User: How can a binder cover a helical surface where leucines and valine lie among acidic and polar side chains? The target is a DNA primase/polymerase bifunctional N-terminal domain-containing protein from Streptomyces, possibly just one domain of it, and the binder is a nanobody.

Target: MDWIPLSGFHLRKAGVQFDAVRIEGETGRCVADLMEELTGGDPGPIVADAAGRRPVYFLVPPRSTSHRPWPEVAVPFNSGPGKVSYVPVPALCGHTWPLSWRCVPSGPDRFVHTPLLNSVVWQLRGTSHSGDG

Starting nanobody: AVQLQASGGGFVQPGGSLRLSCAASGFTYRGFIEGWFRQAPGKEREFVSAIGTSDGTTYYADSVKGRFTISRDNSKNTVYLQMNSLRAEDTATYYCAAFRAVKEKASYERYWGQGTQVTVSS

Here is the predicted structure of the unmutated complex.
């Protein structure tokens, strides 16, 4: 996989080899947990940032984040006319802090399933009405 | 409380079909993702299929893709798994599960039903 750096981390242009969806903080980690369960432990590549707002990046197939709505909590990263977005990608080993692989890519064409991720994220919008007990 | 009851299992010959049902009670709101998992004796539980209650998006494990179809009837609060072209390796106890995000706690509630046995043999 030629888009993973040998050391440290590197910014990669979205829309080339993958798009990404960014979800901040514990919400992003919650989504990552559920994606692991719903996929039997292989949700696709997920990058976590321990600094700042602690975003989580779900790496999805290129050009798969356009043409579908995302709730405010989930920010799509793609590129097109007049727009260029970059996604931080850490190396598989060595000093990559504050970035790490929450889930490493399991193969060159194994990305996070965009429709499933979209469904999971939209469930967060409905939880206020389903939280009674 | 949330309760899930799987049913519809049985004995079937290879190449045959079965339809599993998962009836839910105790959750009256949208905001769940529901799924099917299975476990054969001596093996780990494995994911089979999932469906979102809001948009109907479906996902399938590679081993069942093209043979199994998940669907939901919201009026009956029931999820179905249509299993076609069954093989001996599909023999397992099938469990349905439901998952709900609790964003204030950064967690998901997890609900599991009792299993239903599917046996595929000559």
């Amino acid at each position: 996989m030629d888009w993973i750096p040998l050391s440290g981390f590197h910014l990669r242009k979205a829309g080339v080899q993958f798009d990404a969806v960014r979800i901040e903080g514990e919400t992003g980690r919650c989504v990552a947990d559920l994606m692991e369960e719903l996929t039997g432990g292989d949700p696709g590549p997920i990058v976590a940032d321990a600094a700042g707002r602690r975003p989580v990046y779900f790496l999805v197939p290129p050009r798969s984040t356009s043409h579908r709505p995302w709730p405010e909590v989930a920010v799509p990263f793609n590129s097109g006319p007049g727009k260029v977005s970059y996604v931080p990608v850490p190396a598989l080993c060595g000093h990559t802090w504050p970035l790490s692989w929450r889930c490493v890519p399991s193969g060159p064409d194994r990305f996070v399933h965009t429709p499933l991720l979209n469904s999971v994220v939209w469930q967060l919008r409905g939880t206020s009405h389903s939280g009674d007990g | 409380a949330v309760q899930l009851q799987a049913s519809g299992g049985g004995f079937v010959q290879p190449g045959g079909s079965l339809r599993l049902s998962c009836a839910a009670s105790g959750f009256t709101y949208r905001g769940f993702i529901e799924g099917w998992f299975r476990q054969a004796p001596g093996k780990e539980r494995e994911f089979v299929s999932a469906i979102g209650t809001s948009d109907g998006t479906t996902y399938y494990a590679d081993s069942v893709k093209g043979r199994f179809t998940i669907s939901r009837d919201n009026s009956k609060n029931t999820v179905y798994l249509q299993m076609n072209s069954l093989r001996a390796e599909d023999t397992a106890t099938y469990y349905c599960a439901a998952f709900r995000a609790v964003k204030e706690k950064a967690s998901y509630e997890r609900y599991w039903g009792q299993g239903t046995q599917v046996t595929v043999s000559s």

Advisor: It has to bury hydrocarbon while leaving polar groups with partners or water. Every structure and binding effect here is computed, not measured. Numbering is sequential along each chain, without an antibody scheme.

Initially, the binder's I33, F47 and F99 gather around target L38. CDR2 lies along target H113, P115, L116 and S119, while CDR3 reaches target C30, L34, E37 and L124.

User: Suppose someone swaps in R110->E in the binder's CDR3. Is that an upgrade for binding?

Advisor: No, a large predicted downgrade. Binder R110 rests against target E37 and forms a salt bridge with it, whereas the variant has no reliable pose. Replacing that attraction with two neighbouring negative charges is the likely cause.

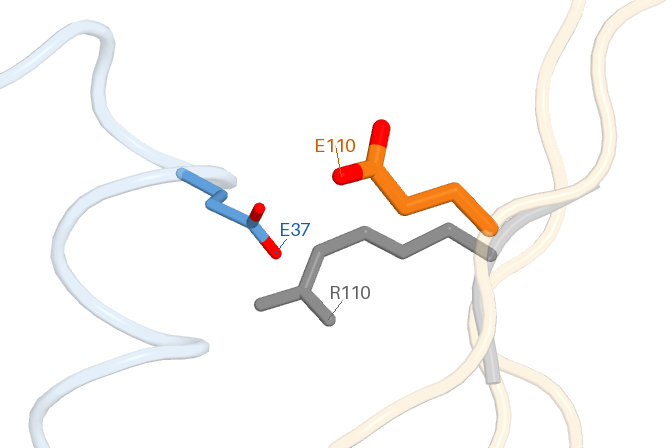
Binder R110->E near target E37, overlaid on the earlier pose, with the old side chain gray, the new one orange and target residues blue. The close-ups each come from a single predicted structure, whose polar contacts are dashed; some don't hold up in repeat predictions, and the text doesn't count them.

User: What verdict would you give S54->L in CDR2?

Advisor: Favourable; predicted binding goes up. Serine has no consistent partner, while leucine lies against target Q123, probably burying part of the glutamine's carbon stem. This variant becomes the working design.

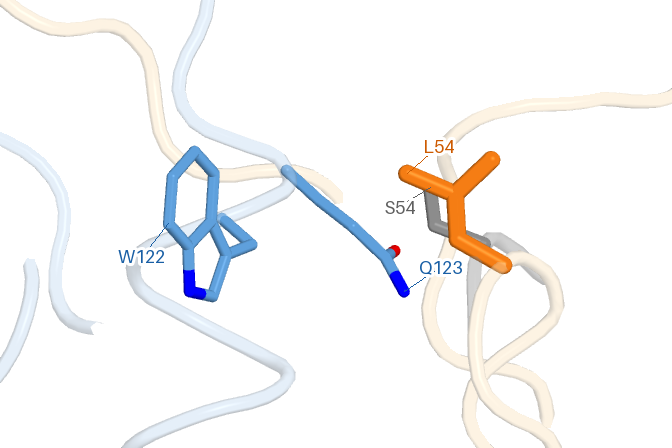
Binder S54->L beside target W122 and Q123.

User: Do A101->D, E104->Y and A106->N in CDR3 strengthen the binder's hold?

Advisor: No, modelled binding gets much weaker. Beforehand, A101 sits against target L124, A106 grazes target C30, and E104 has no lasting contact. The variant cannot be placed with confidence. A carboxylate beside leucine could be costly, but no single substitution can be blamed.

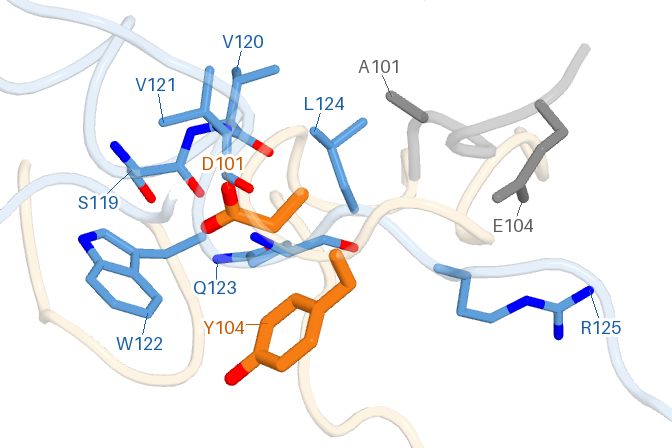
Binder A101->D and E104->Y, overlaid on the earlier pose, with target S119 through R125.

User: Is T53->V in CDR2 an improvement over the working design?

Advisor: No, it is predicted to be on par. Threonine has no stable contact, and the similarly shaped valine only brushes target Q123 in a shifted pose. T53 stays.

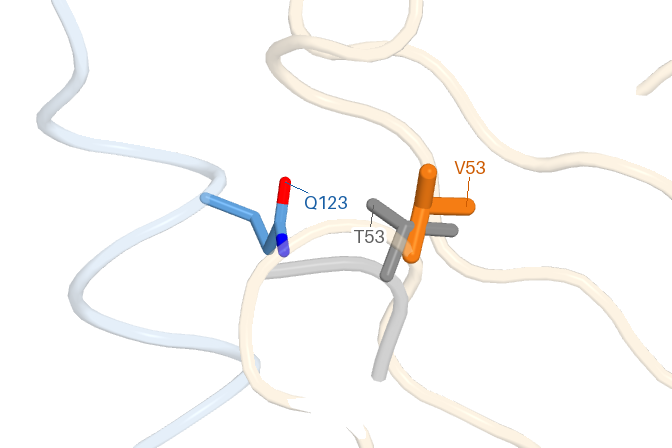
Binder T53->V near target Q123.

User: Rank F99->R in CDR3 against the working design: which binds more strongly?

Advisor: The working design, by a wide computed margin. Binder F99 covers target L34 and L38, and with arginine no dependable pose emerges. These leucines presumably offer a charged group nothing in return for the water it must shed.

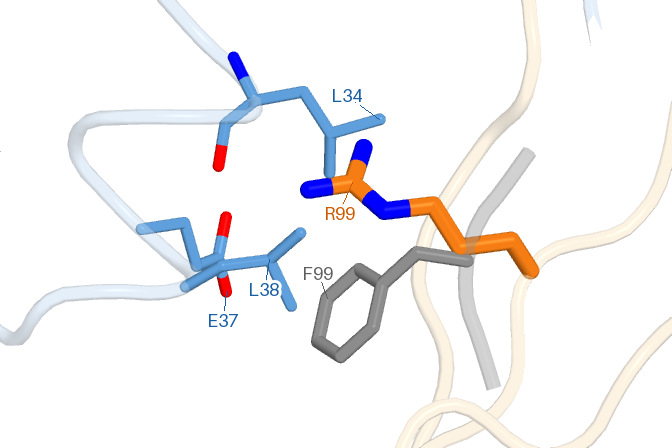
Binder F99->R, overlaid on the earlier pose, with target L34, E37 and L38.

User: Suppose T57->V in CDR2 comes with A101->R and K103->P in CDR3. Is that an upgrade?

Advisor: No, more of a wash in the predictions. Valine keeps threonine's contact with target P115. Arginine gives up alanine's packing against target L124 and skims Q123, while proline loses lysine's faint touch on target L124 and R125. As the pose moves, binder F32 settles against target L34, Q123 and L124, and binder I33 leaves target V120. Gains and losses may cancel, and none of these substitutions is kept.

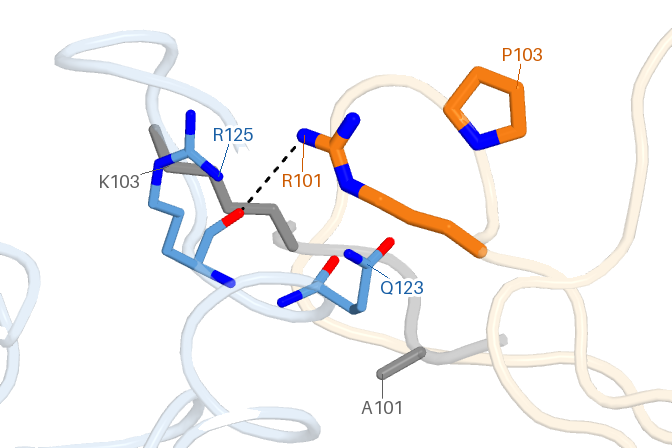
Binder A101->R and K103->P near target Q123 and R125, with the old binder overlaid on the new pose.

User: What is your verdict on F32->Y in CDR1, D55->S in CDR2 and F99->R together?

Advisor: Unfavourable; predicted binding falls steeply, leaving no trustworthy pose. In the working design, F32 grazes target Q123, D55 hydrogen-bonds to target S119, and F99 covers the leucines. F99->R is very damaging alone and could be explanation enough, so the other effects remain unknown.

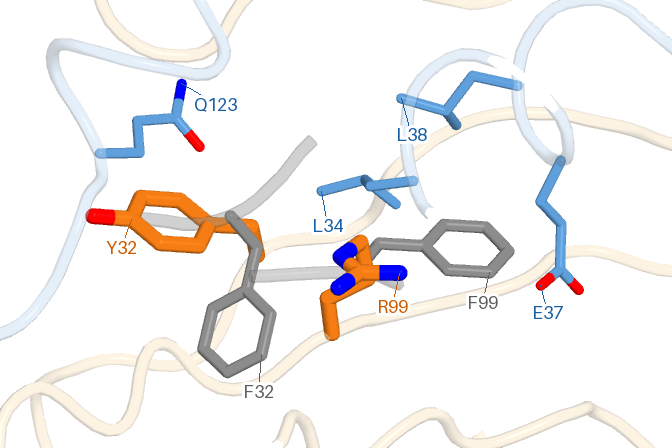
Binder F99->R and F32->Y, overlaid on the earlier pose, with target L34, E37, L38 and Q123.

User: Does F99->Y strengthen the hold?

Advisor: Yes, it strengthens modelled binding. The ring still covers target L34 and L38, and now also meets E37 and hydrogen-bonds to it. Tyrosine seems suited to this boundary, offering a ring to the leucines and a hydroxyl to the acid. Y99 joins L54 in the working design.

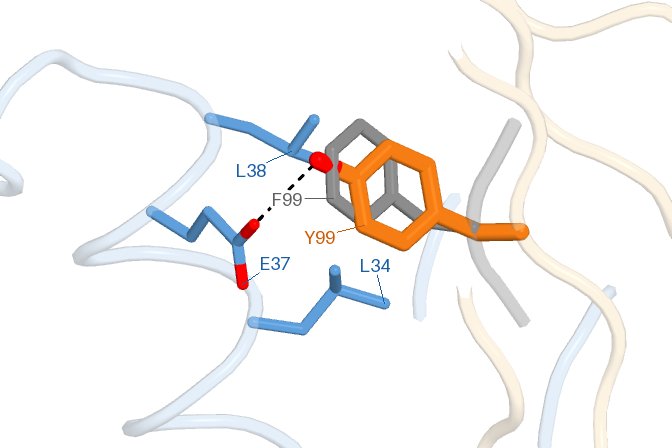
Binder F99->Y with target L34, E37 and L38.

User: Is the CDR2 variant with G52->A, T53->V and T57->I an improvement?

Advisor: No, its expected binding is level. Binder positions 52 and 53 lose their light touch on target Q123, though 52 still grazes target S119, and isoleucine keeps threonine's contact with target P115. In a shifted pose, binder F32 trades its backbone hydrogen bond to target Q123 for packing against L34, Q123 and L124. Binder I33 and A101 part from target V120 and L124, respectively. The working design stands.

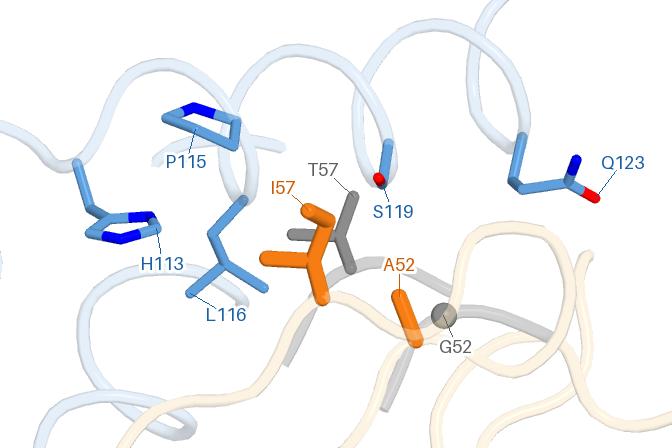
Binder T57->I and G52->A with target H113, P115, L116, S119 and Q123.

User: How does D55->Y with T58->N and Y59->T, all in CDR2, rank against the working design?

Advisor: The working design is predicted to bind more strongly. Position 55 loses its hydrogen bond and packing with target S119 and merely brushes P115. Position 59 keeps target H113 and L116 but exchanges T39 for a hydrogen bond to the L38 backbone. Position 58, formerly just touching target H113, bonds to it through its backbone.

Binder A50 and T57 also gain target L38 and L116, respectively, while binder F32 loses its bond to target Q123. The new contacts apparently fail to repay the losses.

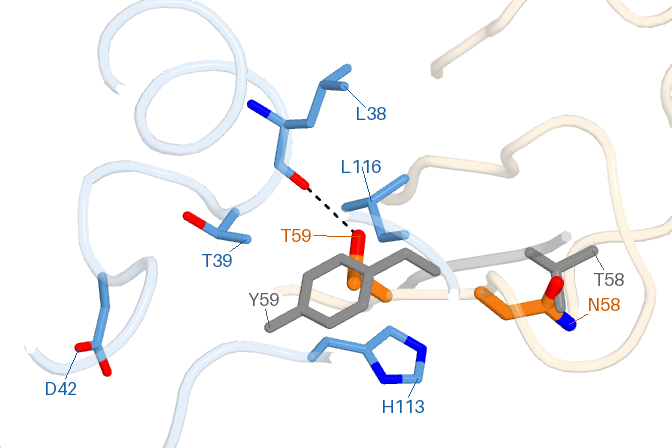
Binder Y59->T and T58->N with target L38, T39, D42, H113 and L116.

User: Suppose someone combines F32->I and I33->A in CDR1 with A106->P in CDR3. An upgrade?

Advisor: Yes, a large predicted upgrade. Where F32 offers a backbone hydrogen bond to target Q123, isoleucine nestles among target L34, V120, Q123 and L124. Position 33 keeps target L38 but releases V120 and Q123, and proline rests against target E26 and T27 as alanine does.

The pose shifts: binder R30 lies against target Q123 and bonds to its backbone, and the backbone of binder G31 also bonds to that glutamine. Binder D55 loses its bond to target S119, and binder A101 leaves target L124. Shrinking position 33 may let I32 seat closely, though the credit cannot be divided. All three are carried forward.

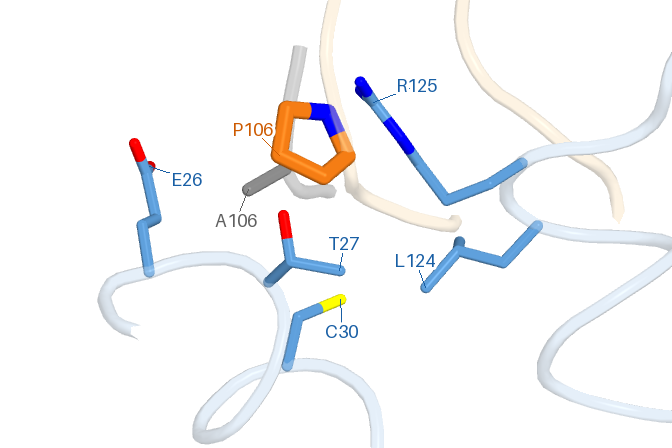
Binder A106->P with target E26, T27, C30, L124 and R125.

User: What verdict does P106->M get?

Advisor: Neutral; computed binding is flat. Methionine keeps target T27 and trades E26 for L124 and R125, while binder R30 gains a hydrogen bond to the target L124 backbone. The longer reach brings no evident benefit, and P106 stays.

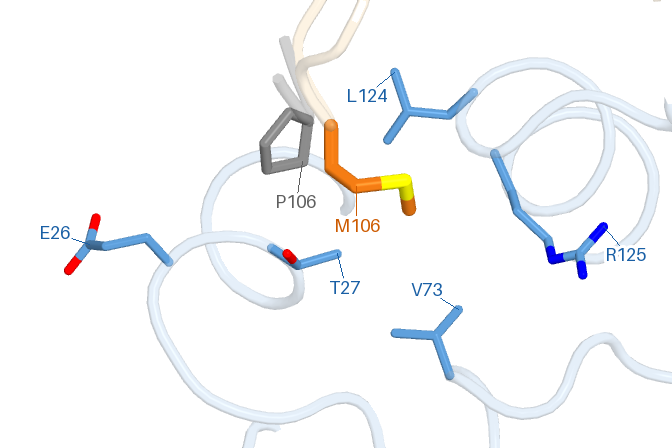
Binder P106->M with target E26, T27, V73, L124 and R125.

User: Do R30->S in CDR1, A50->L in CDR2 and Y99->H in CDR3 tighten the hold?

Advisor: No, predicted binding is far weaker. Serine loses arginine's contacts with target Q123, and histidine keeps target L34 and L38 but loses E37. Leucine extends from target L38 to L116, while binder F47 leaves target G40 and binder L54 leaves target S119. Lost hydrogen bonds and crowding are both plausible causes.

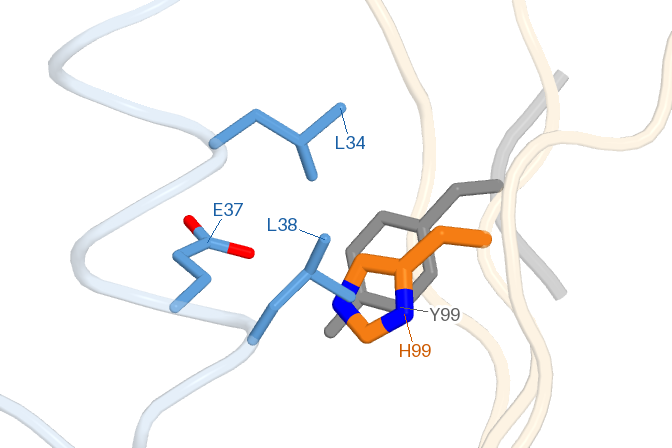
Binder Y99->H with target L34, E37 and L38.

User: Is the variant with T28->D and I32->T in CDR1, plus T57->I, an improvement?

Advisor: No, it is a predicted step backward. Position 28 has no regular partner either way. Threonine at 32 keeps only target Q123, losing L34, V120 and L124, and binder R30 and G31 let go of the glutamine. Isoleucine at 57 adds target S119 to P115 and L116, and binder D55 bonds to that serine again. Lost nonpolar packing at 32 is the likeliest cause, though it is not isolated.

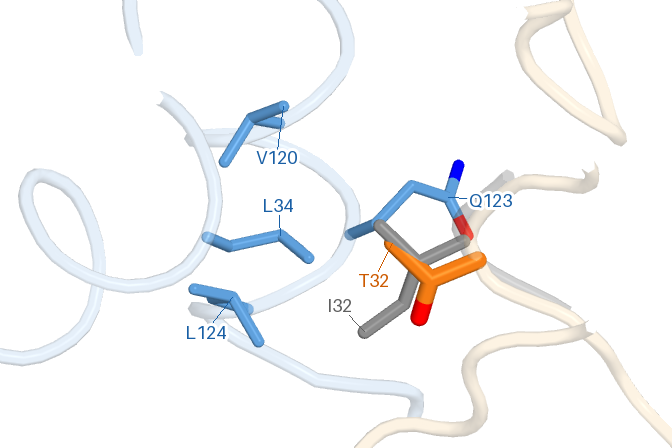
Binder I32->T with target L34, V120, Q123 and L124.

User: Rank Y59->F against the working design: which is stronger?

Advisor: Neither; their modelled binding looks equivalent. Both rings lie against target T39, H113 and L116, suggesting that the hydroxyl adds little. Binder K65 also ceases to sit near the like charge of the target's R110, without a clear gain. Y59 stays.

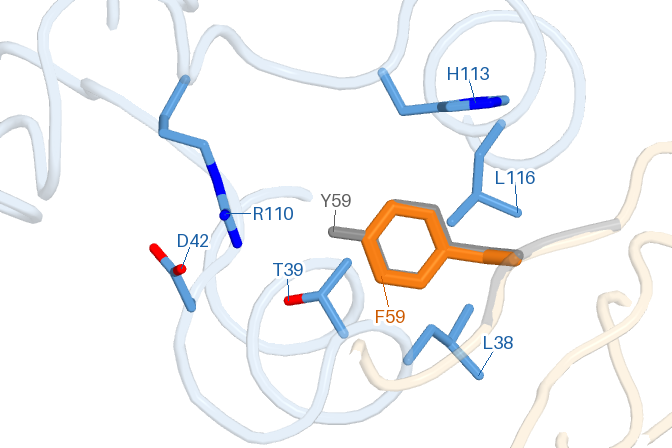
Binder Y59->F with target L38, T39, D42, R110, H113 and L116.

User: Suppose I32->Y goes in alone. Is that an upgrade?

Advisor: No, a severe computed downgrade. Isoleucine's packing among target L34, V120, Q123 and L124 dwindles to a glancing touch on Q123. Binder R30 and T53 also lose their hydrogen bonds to that glutamine. The long, rigid ring probably cannot fit where the compact branched chain does.

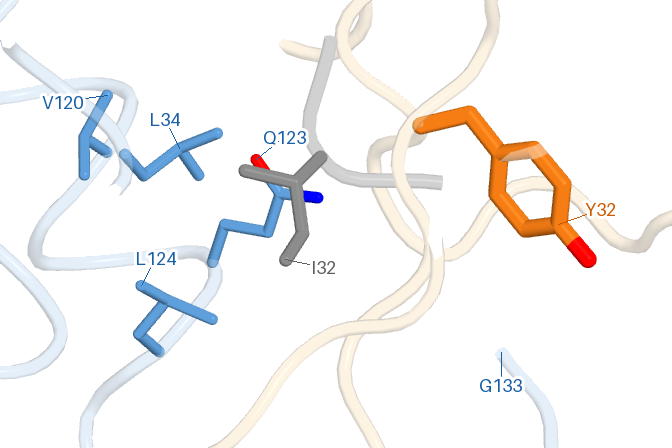
Binder I32->Y with target L34, V120, Q123 and L124.

User: What is the verdict on A50->L by itself?

Advisor: Unfavourable; predicted binding drops sharply. Leucine keeps alanine's contact with target L38 and adds L116, but binder R30 and G31 lose their hold on target Q123. The extra bulk may prop the surfaces apart. This substitution could also be enough to explain the earlier result with R30->S and Y99->H, so their own costs are uncertain.

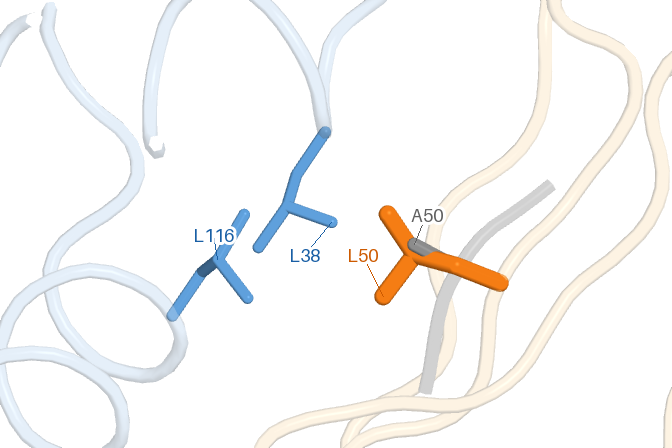
Binder A50->L with target L38 and L116.

User: Does T53->V strengthen the current working design's hold?

Advisor: No, expected binding stays roughly where it is. Threonine now hydrogen-bonds to target Q123, whereas valine only skims S119. Binder L54 loses its backbone bond to that serine as binder D55 gains a bond to it. The threonine hydroxyl appears dispensable, but T53 is retained.

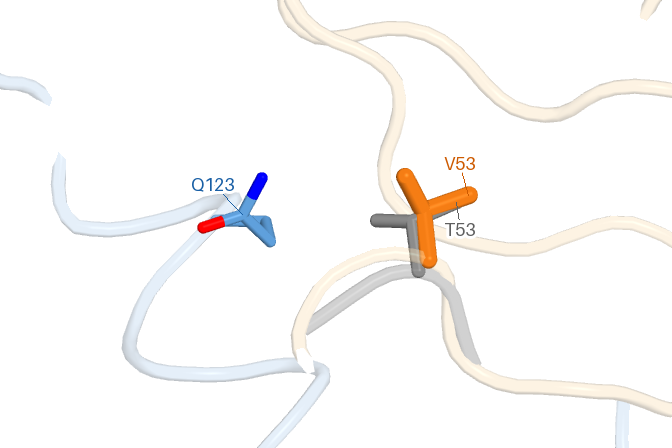
Binder T53->V beside target Q123.

User: Which design comes out best overall?

Advisor: The one carrying F32->I, I33->A, S54->L, F99->Y and A106->P. It has a confidently modelled interface and is predicted to bind far better than the starting nanobody.

Final design: AVQLQASGGGFVQPGGSLRLSCAASGFTYRGIAEGWFRQAPGKEREFVSAIGTLDGTTYYADSVKGRFTISRDNSKNTVYLQMNSLRAEDTATYYCAAYRAVKEKPSYERYWGQGTQVTVSS

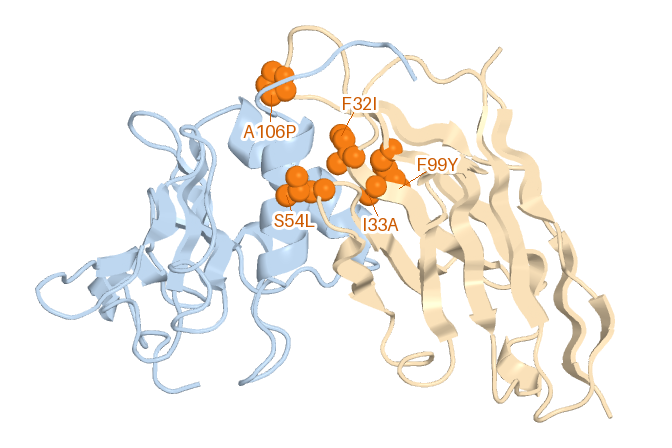
The whole final complex, with the target pale blue, the binder pale orange and side chains that differ from the start as orange spheres.

User: What does this target want from a binder?

Advisor: The predictions favour closely fitted nonpolar side chains with polar partners at the edges. Binder position 32 does best with a branched hydrophobe, isoleucine, against target L34, V120 and L124, in a design that also has a small A33 and P106. Position 50 should stay small beside target L38, which binder F47 also covers. Tyrosine at 99 serves both the target leucines and E37, and a positive side chain at binder 110 pairs with that same acid.

Leucine at 54 covers target S119, W122 and Q123, while binder R30 and G31 hydrogen-bond to the glutamine. Either aromatic ring tried suits binder 59, and positions 53, 57 and 106 tolerate some variation.

The predictions disfavour an acid at binder 110, arginine at 99, tyrosine and probably threonine at 32, and bulk at 50, even when that bulk adds a contact.